A site that mixes acidic and basic side chains with small nonpolar patches poses a chemical problem: a binder must cover the patches without burying charges that lack a partner. Here such a site spanned helices and loops of an ATPase V1 complex subunit H C-terminal domain-containing protein from Bilateria, and the binder was an antibody Fv. All structures and binding effects were computed, not measured.

Target sequence: MFPSSFDEYATEVKSGRLEWSPVHRSAQFWRENAPRLNEKNYELLRILIHLLETSRDTQVLSVASYDIGEYVRHYPRGKHVIEQLGGKQLVMQLLSHEDPNVRYEALLAVQKLMVHNWEYLGRQLEKEQNTTTTKPTTGSGVLTAKS

Starting design: VH: DVQLQESGPSLVKPSQTLSLTCSVTGDSITRGPWSWIRKFPGNRLEYMGYVNFFGRTTYNPSLKSRISITRDTSKNQYYLDLNSVTTEDTATYYCANGGLEYWGQGTLVTVSA VL: DIVLTQSPATLSVTPGNSVSLSCRASQSVDPFLHWYQQKSHESPRLLIKYADVLESGIPSRFRGRGRGTRFRLSINSVETEDFGMYFCQQSDSPNRTFGGGTKLEIK

This is the structural model for those sequences.
Amino acid sequence: MFPSSFDEYATEVKSGRLEWSPVHRSAQFWRENAPRLNEKNYELLRILIHLLETSRDTQVLSVASYDIGEYVRHYPRGKHVIEQLGGKQLVMQLLSHEDPNVRYEALLAVQKLMVHNWEYLGRQLEKEQNTTTTKPTTGSGVLTAKS
Amino acid sequence: DVQLQESGPSLVKPSQTLSLTCSVTGDSITRGPWSWIRKFPGNRLEYMGYVNFFGRTTYNPSLKSRISITRDTSKNQYYLDLNSVTTEDTATYYCANGGLEYWGQGTLVTVSA
Amino acid sequence: DIVLTQSPATLSVTPGNSVSLSCRASQSVDPFLHWYQQKSHESPRLLIKYADVLESGIPSRFRGRGRGTRFRLSINSVETEDFGMYFCQQSDSPNRTFGGGTKLEIK
């Protein structure tokens, strides 16, 4: 029996050695499998976020940032999930990374976390009183706009 | 290919500051988080903290405000300062990367009068 | 702090036999439980990450498993080079912690 593309993705993530294999950039993979990243108490997402905190490998950081962005793009509540797991803060820190590819992928992920969920983000910022980091990227101040 | 090497004094008097250097070769310290860990007599390991890729630190709360981790990117080195040491700080000190995959060889620091 | 309790403290084994080491956490750290080996006069070596993922270059006789608060490291057919200390370590919280260790020694 051959493993599914999701099984191969899960194996790659759990190894901590992320590469630009074709599944990461496959819109079909994300459409079919994004909700599955919720399984086992968000196991794969939590590993991706942990890699953002601990990895020194710029490819790992870039792929993990990209995958978080794609999860958010393809799962309607993904912005909320990533924020609750602490992933938003870590991706925002990577906007200051020395590597331009890491910065690029982090920026794209942050944009996906911000653009179509301003009302949701506003409620989450109100709940997160113990942190006051409210300086998102510019150009996103109109929270009443609908997608 | 990444190598880490601790250096510093092997004997420190109580109430003084313990200062150690970790020299990193085979990679730039700006690329990731770098950690300090210590092992006490009796084989108990304690994670002390790390400095991340842009210089921010996270410390073990039990070390309170006694600990400082800094870096010098031009020398590819990062440092541990532990203030107001006591004999209970006698340990082998290790530097390691943030994921604790690569460790230095360790340096024994004895705190005694 | 998340407390990791390892048992037994010492495990005596004849080379060729298999062993299992226990690590229990005071709260769930799943999957962020890792296993290290430390031989005399050496630095710790990562064996298993994320409870059950074998680190590159580590022999397949090492196997990790566990969920939630209960984790085990198995060594099938212990070799003479395997004797030393074994530590579990959690990275679920920013304040990483280690277990107290299990000494694996020759019987």

Numbering runs sequentially along each chain. Binder residues are marked VH or VL, and unmarked residues belong to the target. Each step was compared with the reference, the best design up to that point.

The substitution of P to Y at position 33 of VH, in CDR-H1, scored far below the starting design. The proline had rested against T54, whereas the tyrosine variant could not be placed confidently on the target. A large aromatic ring may not have fitted there, and proline was kept.

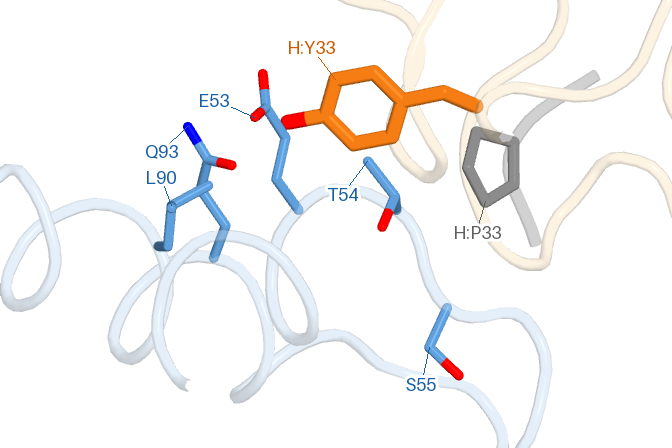
P to Y at VH position 33, with the old side chain gray, the new one orange, and target E53, T54, S55, L90 and Q93 blue. The close-ups each come from a single predicted structure, whose polar contacts are dashed; the text goes by what most predictions agree on, which may be fewer bonds.

Changing D to A at position 52 of VL, in CDR-L2, was predicted to be harmless but brought no gain. Neither side chain held a persistent contact with the target, which suggested that the charge mattered little. The reference was unchanged.

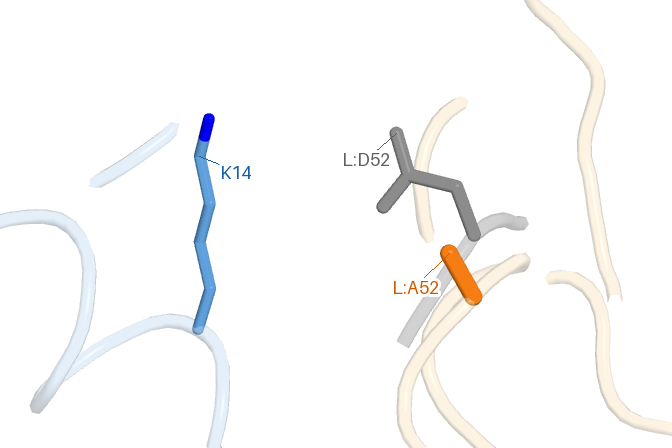
D to A at VL position 52, with target K14.

With P to E at position 33 of VH, predicted affinity fell sharply. No reliable binding mode emerged to compare with the proline's packing on T54. Since an acid and an aromatic had both failed, proline's compact shape or its restraint of the loop probably mattered, and it stayed.

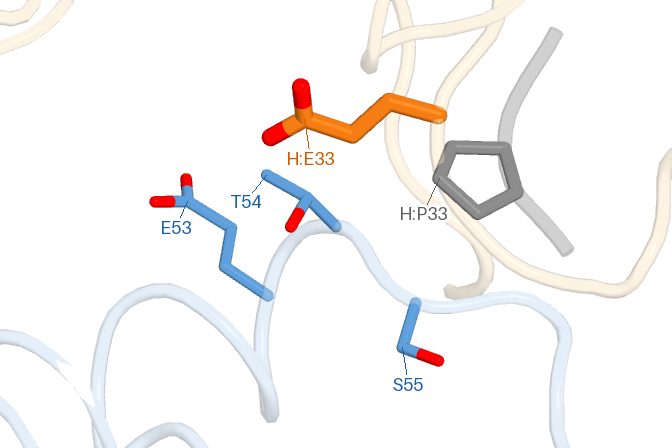
P to E at VH position 33, with target E53, T54 and S55.

The next step, P to V at position 31 of VL, in CDR-L1, was computed to be favorable. Proline had lain against E43 and I47, and valine kept only the E43 contact. The neighboring VL D30, however, was no longer close to the like-charged E43. It exchanged a backbone hydrogen bond to R46 for packing and a salt bridge, and gained a hydrogen bond to N41. Removing the rigid proline may have let the loop position this aspartate better. Valine was carried forward.

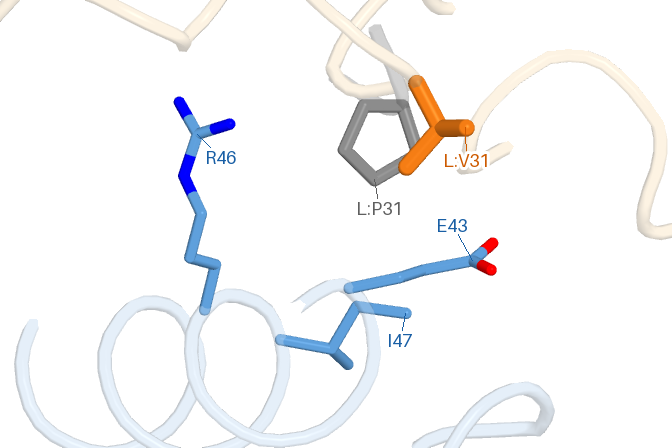
P to V at VL position 31, with target E43, R46 and I47.

Substituting S to A at position 91 of VL, in CDR-L3, was predicted to be very harmful. Serine had both packed against target H50 and hydrogen-bonded to it, while alanine only grazed it. Packing of VL F32 on H50 and of VL D30 on R46 also disappeared. The hydroxyl appeared to anchor this region, and serine was retained.

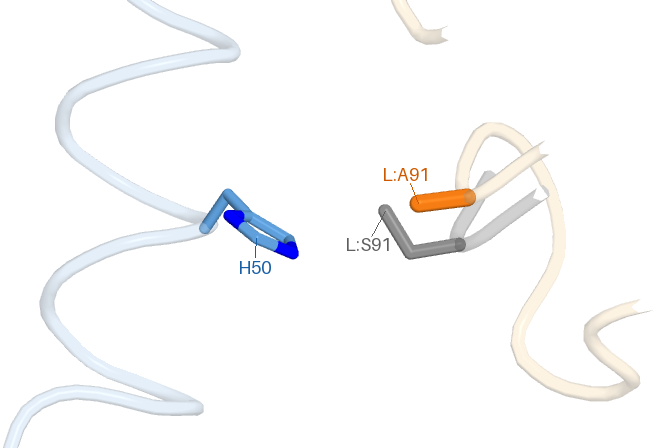
S to A at VL position 91, with target H50.

The variant with N to L at position 52 of VH, in CDR-H2, was far inferior by the score and was discarded. Asparagine had only brushed Q93, yet leucine left the complex without a dependable model. So slight a contact did not explain the loss.

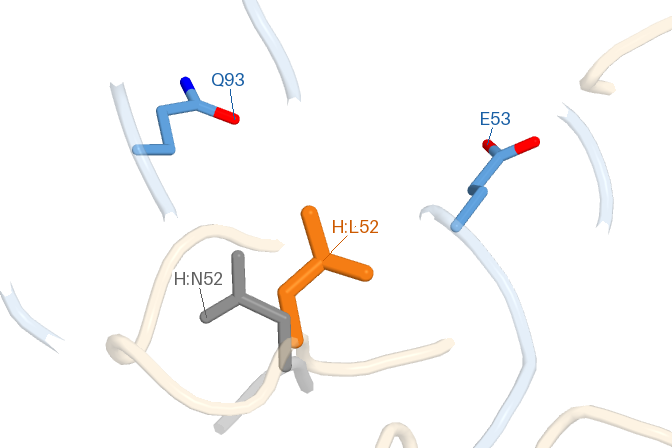
N to L at VH position 52, with target E53 and Q93.

Exchanging R to M at position 96 of VL, in CDR-L3, was computed to be strongly unfavorable. Arginine had formed a salt bridge with E53, and with methionine the binder's placement became uncertain. Methionine is long but neutral, so the missing charge was the likely cause. Arginine remained.

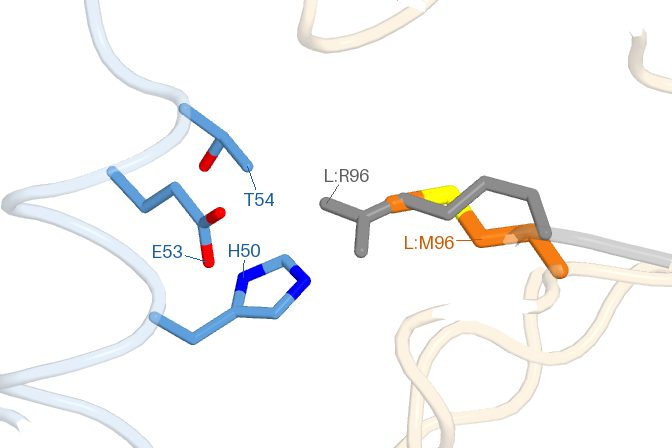
R to M at VL position 96, with target H50, E53 and T54.

After D to E at position 52 of VL, predicted affinity was about the same. The longer acid also found no lasting partner. Elsewhere, VH R31 gained packing on E98, and VL R67 traded a like-charge approach to K40 for a hydrogen bond to its backbone. These shifts brought no clear benefit, and aspartate was kept.

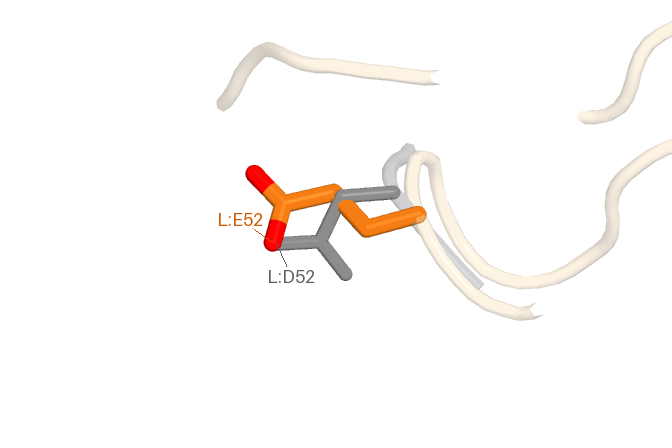
D to E at VL position 52, with no target residue near enough to be drawn.

The substitution of Y to M at position 50 of VL, in CDR-L2, scored below the reference. Tyrosine had packed against I47 and H50 and hydrogen-bonded to the histidine, but methionine preserved only the H50 packing. VH F54 also lost its contact with Q93. New contacts, VL V31 on I47 and a hydrogen bond from VH N52 to Q93, apparently did not make up for the ring and hydroxyl. Tyrosine stayed.

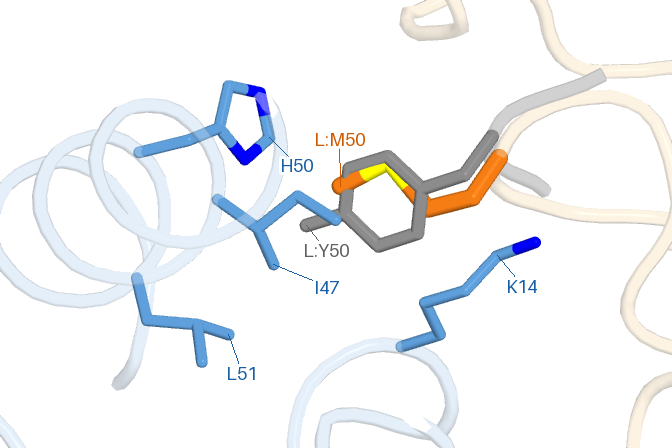
Y to M at VL position 50, with target K14, I47, H50 and L51.

Changing R to Q at position 31 of VH, in CDR-H1, was predicted to be very harmful and was not adopted. A backbone hydrogen bond to H97 gave way to packing alone, and VL D30 lost its hydrogen bond to N41. Removing a positive charge near the acidic E98 may also have contributed.

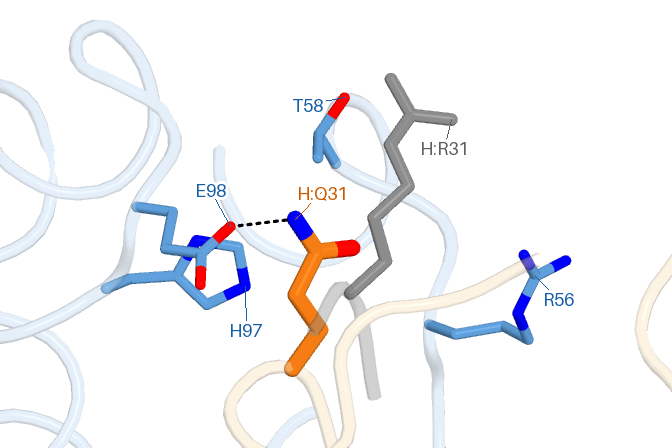
R to Q at VH position 31, with target R56, T58, H97 and E98.

With Y to W at position 50 of VH, in CDR-H2, predicted affinity rose. Tyrosine had hydrogen-bonded to E53, whereas tryptophan lay against both E53 and T54. The broader ring's packing seemed to outweigh the lost bond, perhaps because E53 still had a polar partner in VL R96. This variant became the reference.

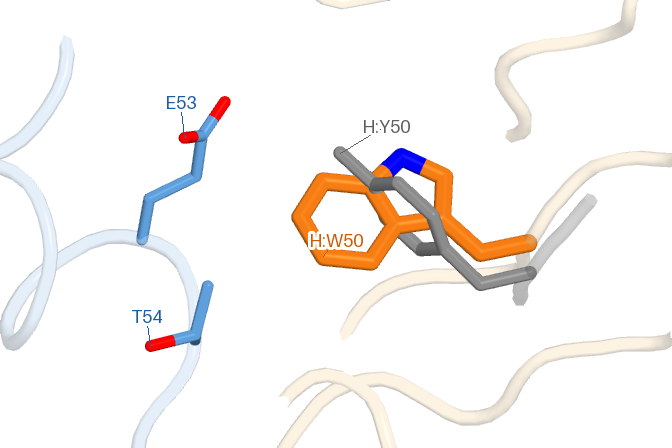
Y to W at VH position 50, with target E53 and T54.

Substituting V to N at position 31 of VL was computed to be strongly unfavorable. Asparagine kept the packing on E43 and added a hydrogen bond to it. However, VL D30 no longer packed against R46, nor VL Y50 against H50, and VH R31 lost its backbone bond to H97. The local gain apparently came at the expense of the wider fit, so valine was retained.

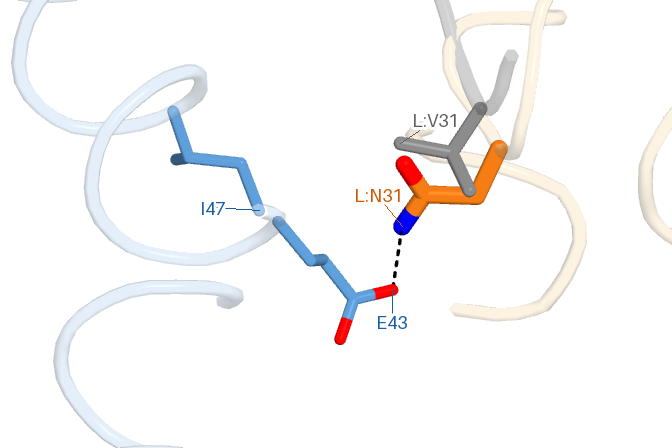
V to N at VL position 31, with target E43 and I47.

The variant with N to W at position 97 of VH, in CDR-H3, scored far below the reference. Tryptophan packed against R56, which asparagine had scarcely reached, but VH V2 lost its own contact with that arginine. The packing of VH W50 on T54 and the backbone bond from VH R31 to H97 went too. The bulky ring may have displaced its neighbors, and asparagine was kept.

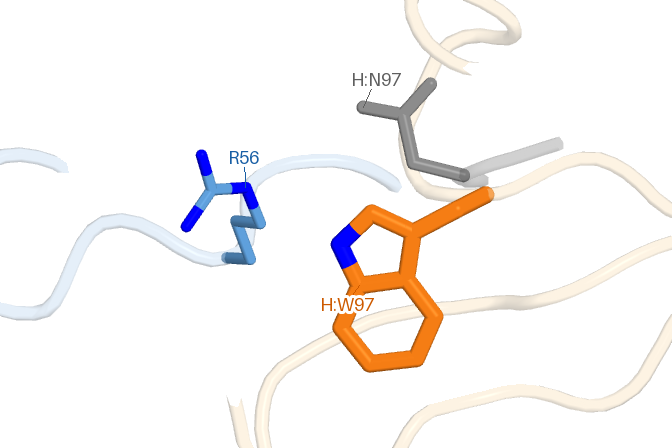
N to W at VH position 97, with target R56.

Exchanging F to L at position 54 of VH, in CDR-H2, gave a design that was superior by the score. Leucine packed against Q93 as phenylalanine had, and VH R31 gained packing on H97. An aromatic ring thus seemed unnecessary, and the smaller side chain may have let the nearby loop settle closer. Leucine was carried forward.

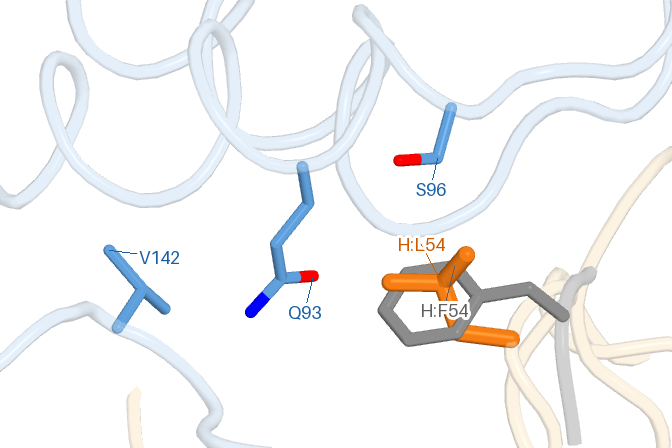
F to L at VH position 54, with target Q93, S96 and V142.

After K to Q at position 49 of VL, in the framework, predicted affinity fell. Lysine had packed against S15 and hydrogen-bonded to its backbone, despite lying near the positive R17. Glutamine removed that like-charge pairing but made only glancing contact with S15. VH R31 also lost its packing on H97, while VL R67 no longer sat close to the charge of K40. The S15 contacts were probably worth more than the relief from repulsion, and lysine remained.

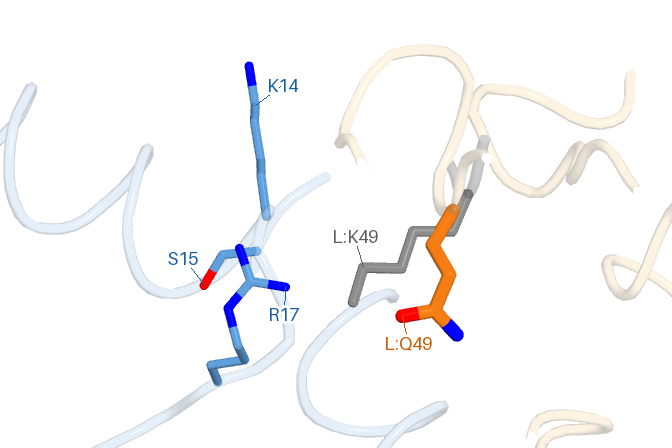
K to Q at VL position 49, with target K14, S15 and R17.

The best design overall combined P to V at position 31 of VL with Y to W at position 50 and F to L at position 54 of VH. It scored far above the starting design, and its interface was predicted with confidence.

Final design: VH: DVQLQESGPSLVKPSQTLSLTCSVTGDSITRGPWSWIRKFPGNRLEYMGWVNFLGRTTYNPSLKSRISITRDTSKNQYYLDLNSVTTEDTATYYCANGGLEYWGQGTLVTVSA VL: DIVLTQSPATLSVTPGNSVSLSCRASQSVDVFLHWYQQKSHESPRLLIKYADVLESGIPSRFRGRGRGTRFRLSINSVETEDFGMYFCQQSDSPNRTFGGGTKLEIK

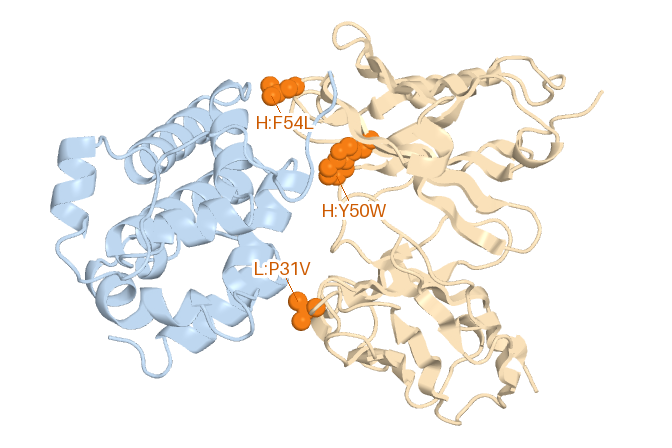
The final complex, with the target pale blue, the binder pale orange, and side chains that differ from the start as orange spheres.

Overall, the predictions favored a binder that paired the target's charges. VL R96 met E53, VL D30 and VL D92 met R46, VL R67 met E43, VH D27 met R56, and VH R31 met E98. Of these, only VL R96 and VH R31 were substituted, and neither tolerated the neutral replacement tried. Target H50 was best served by hydroxyl-bearing side chains at VL S91 and VL Y50, with VL F32 packed alongside, and S15 by the long reach of VL K49.

For packing, the predictions favored compact VH P33 and broad VH W50 at T54, aliphatic VH L54 beside VH F53 at Q93, and small, nonpolar VL V31 at E43. VL position 52 was indifferent to the changes tried. The predictions argued against tyrosine or glutamate at VH position 33, leucine or tryptophan in place of VH N52 or VH N97, respectively, and gaining a local contact at the cost of those around it.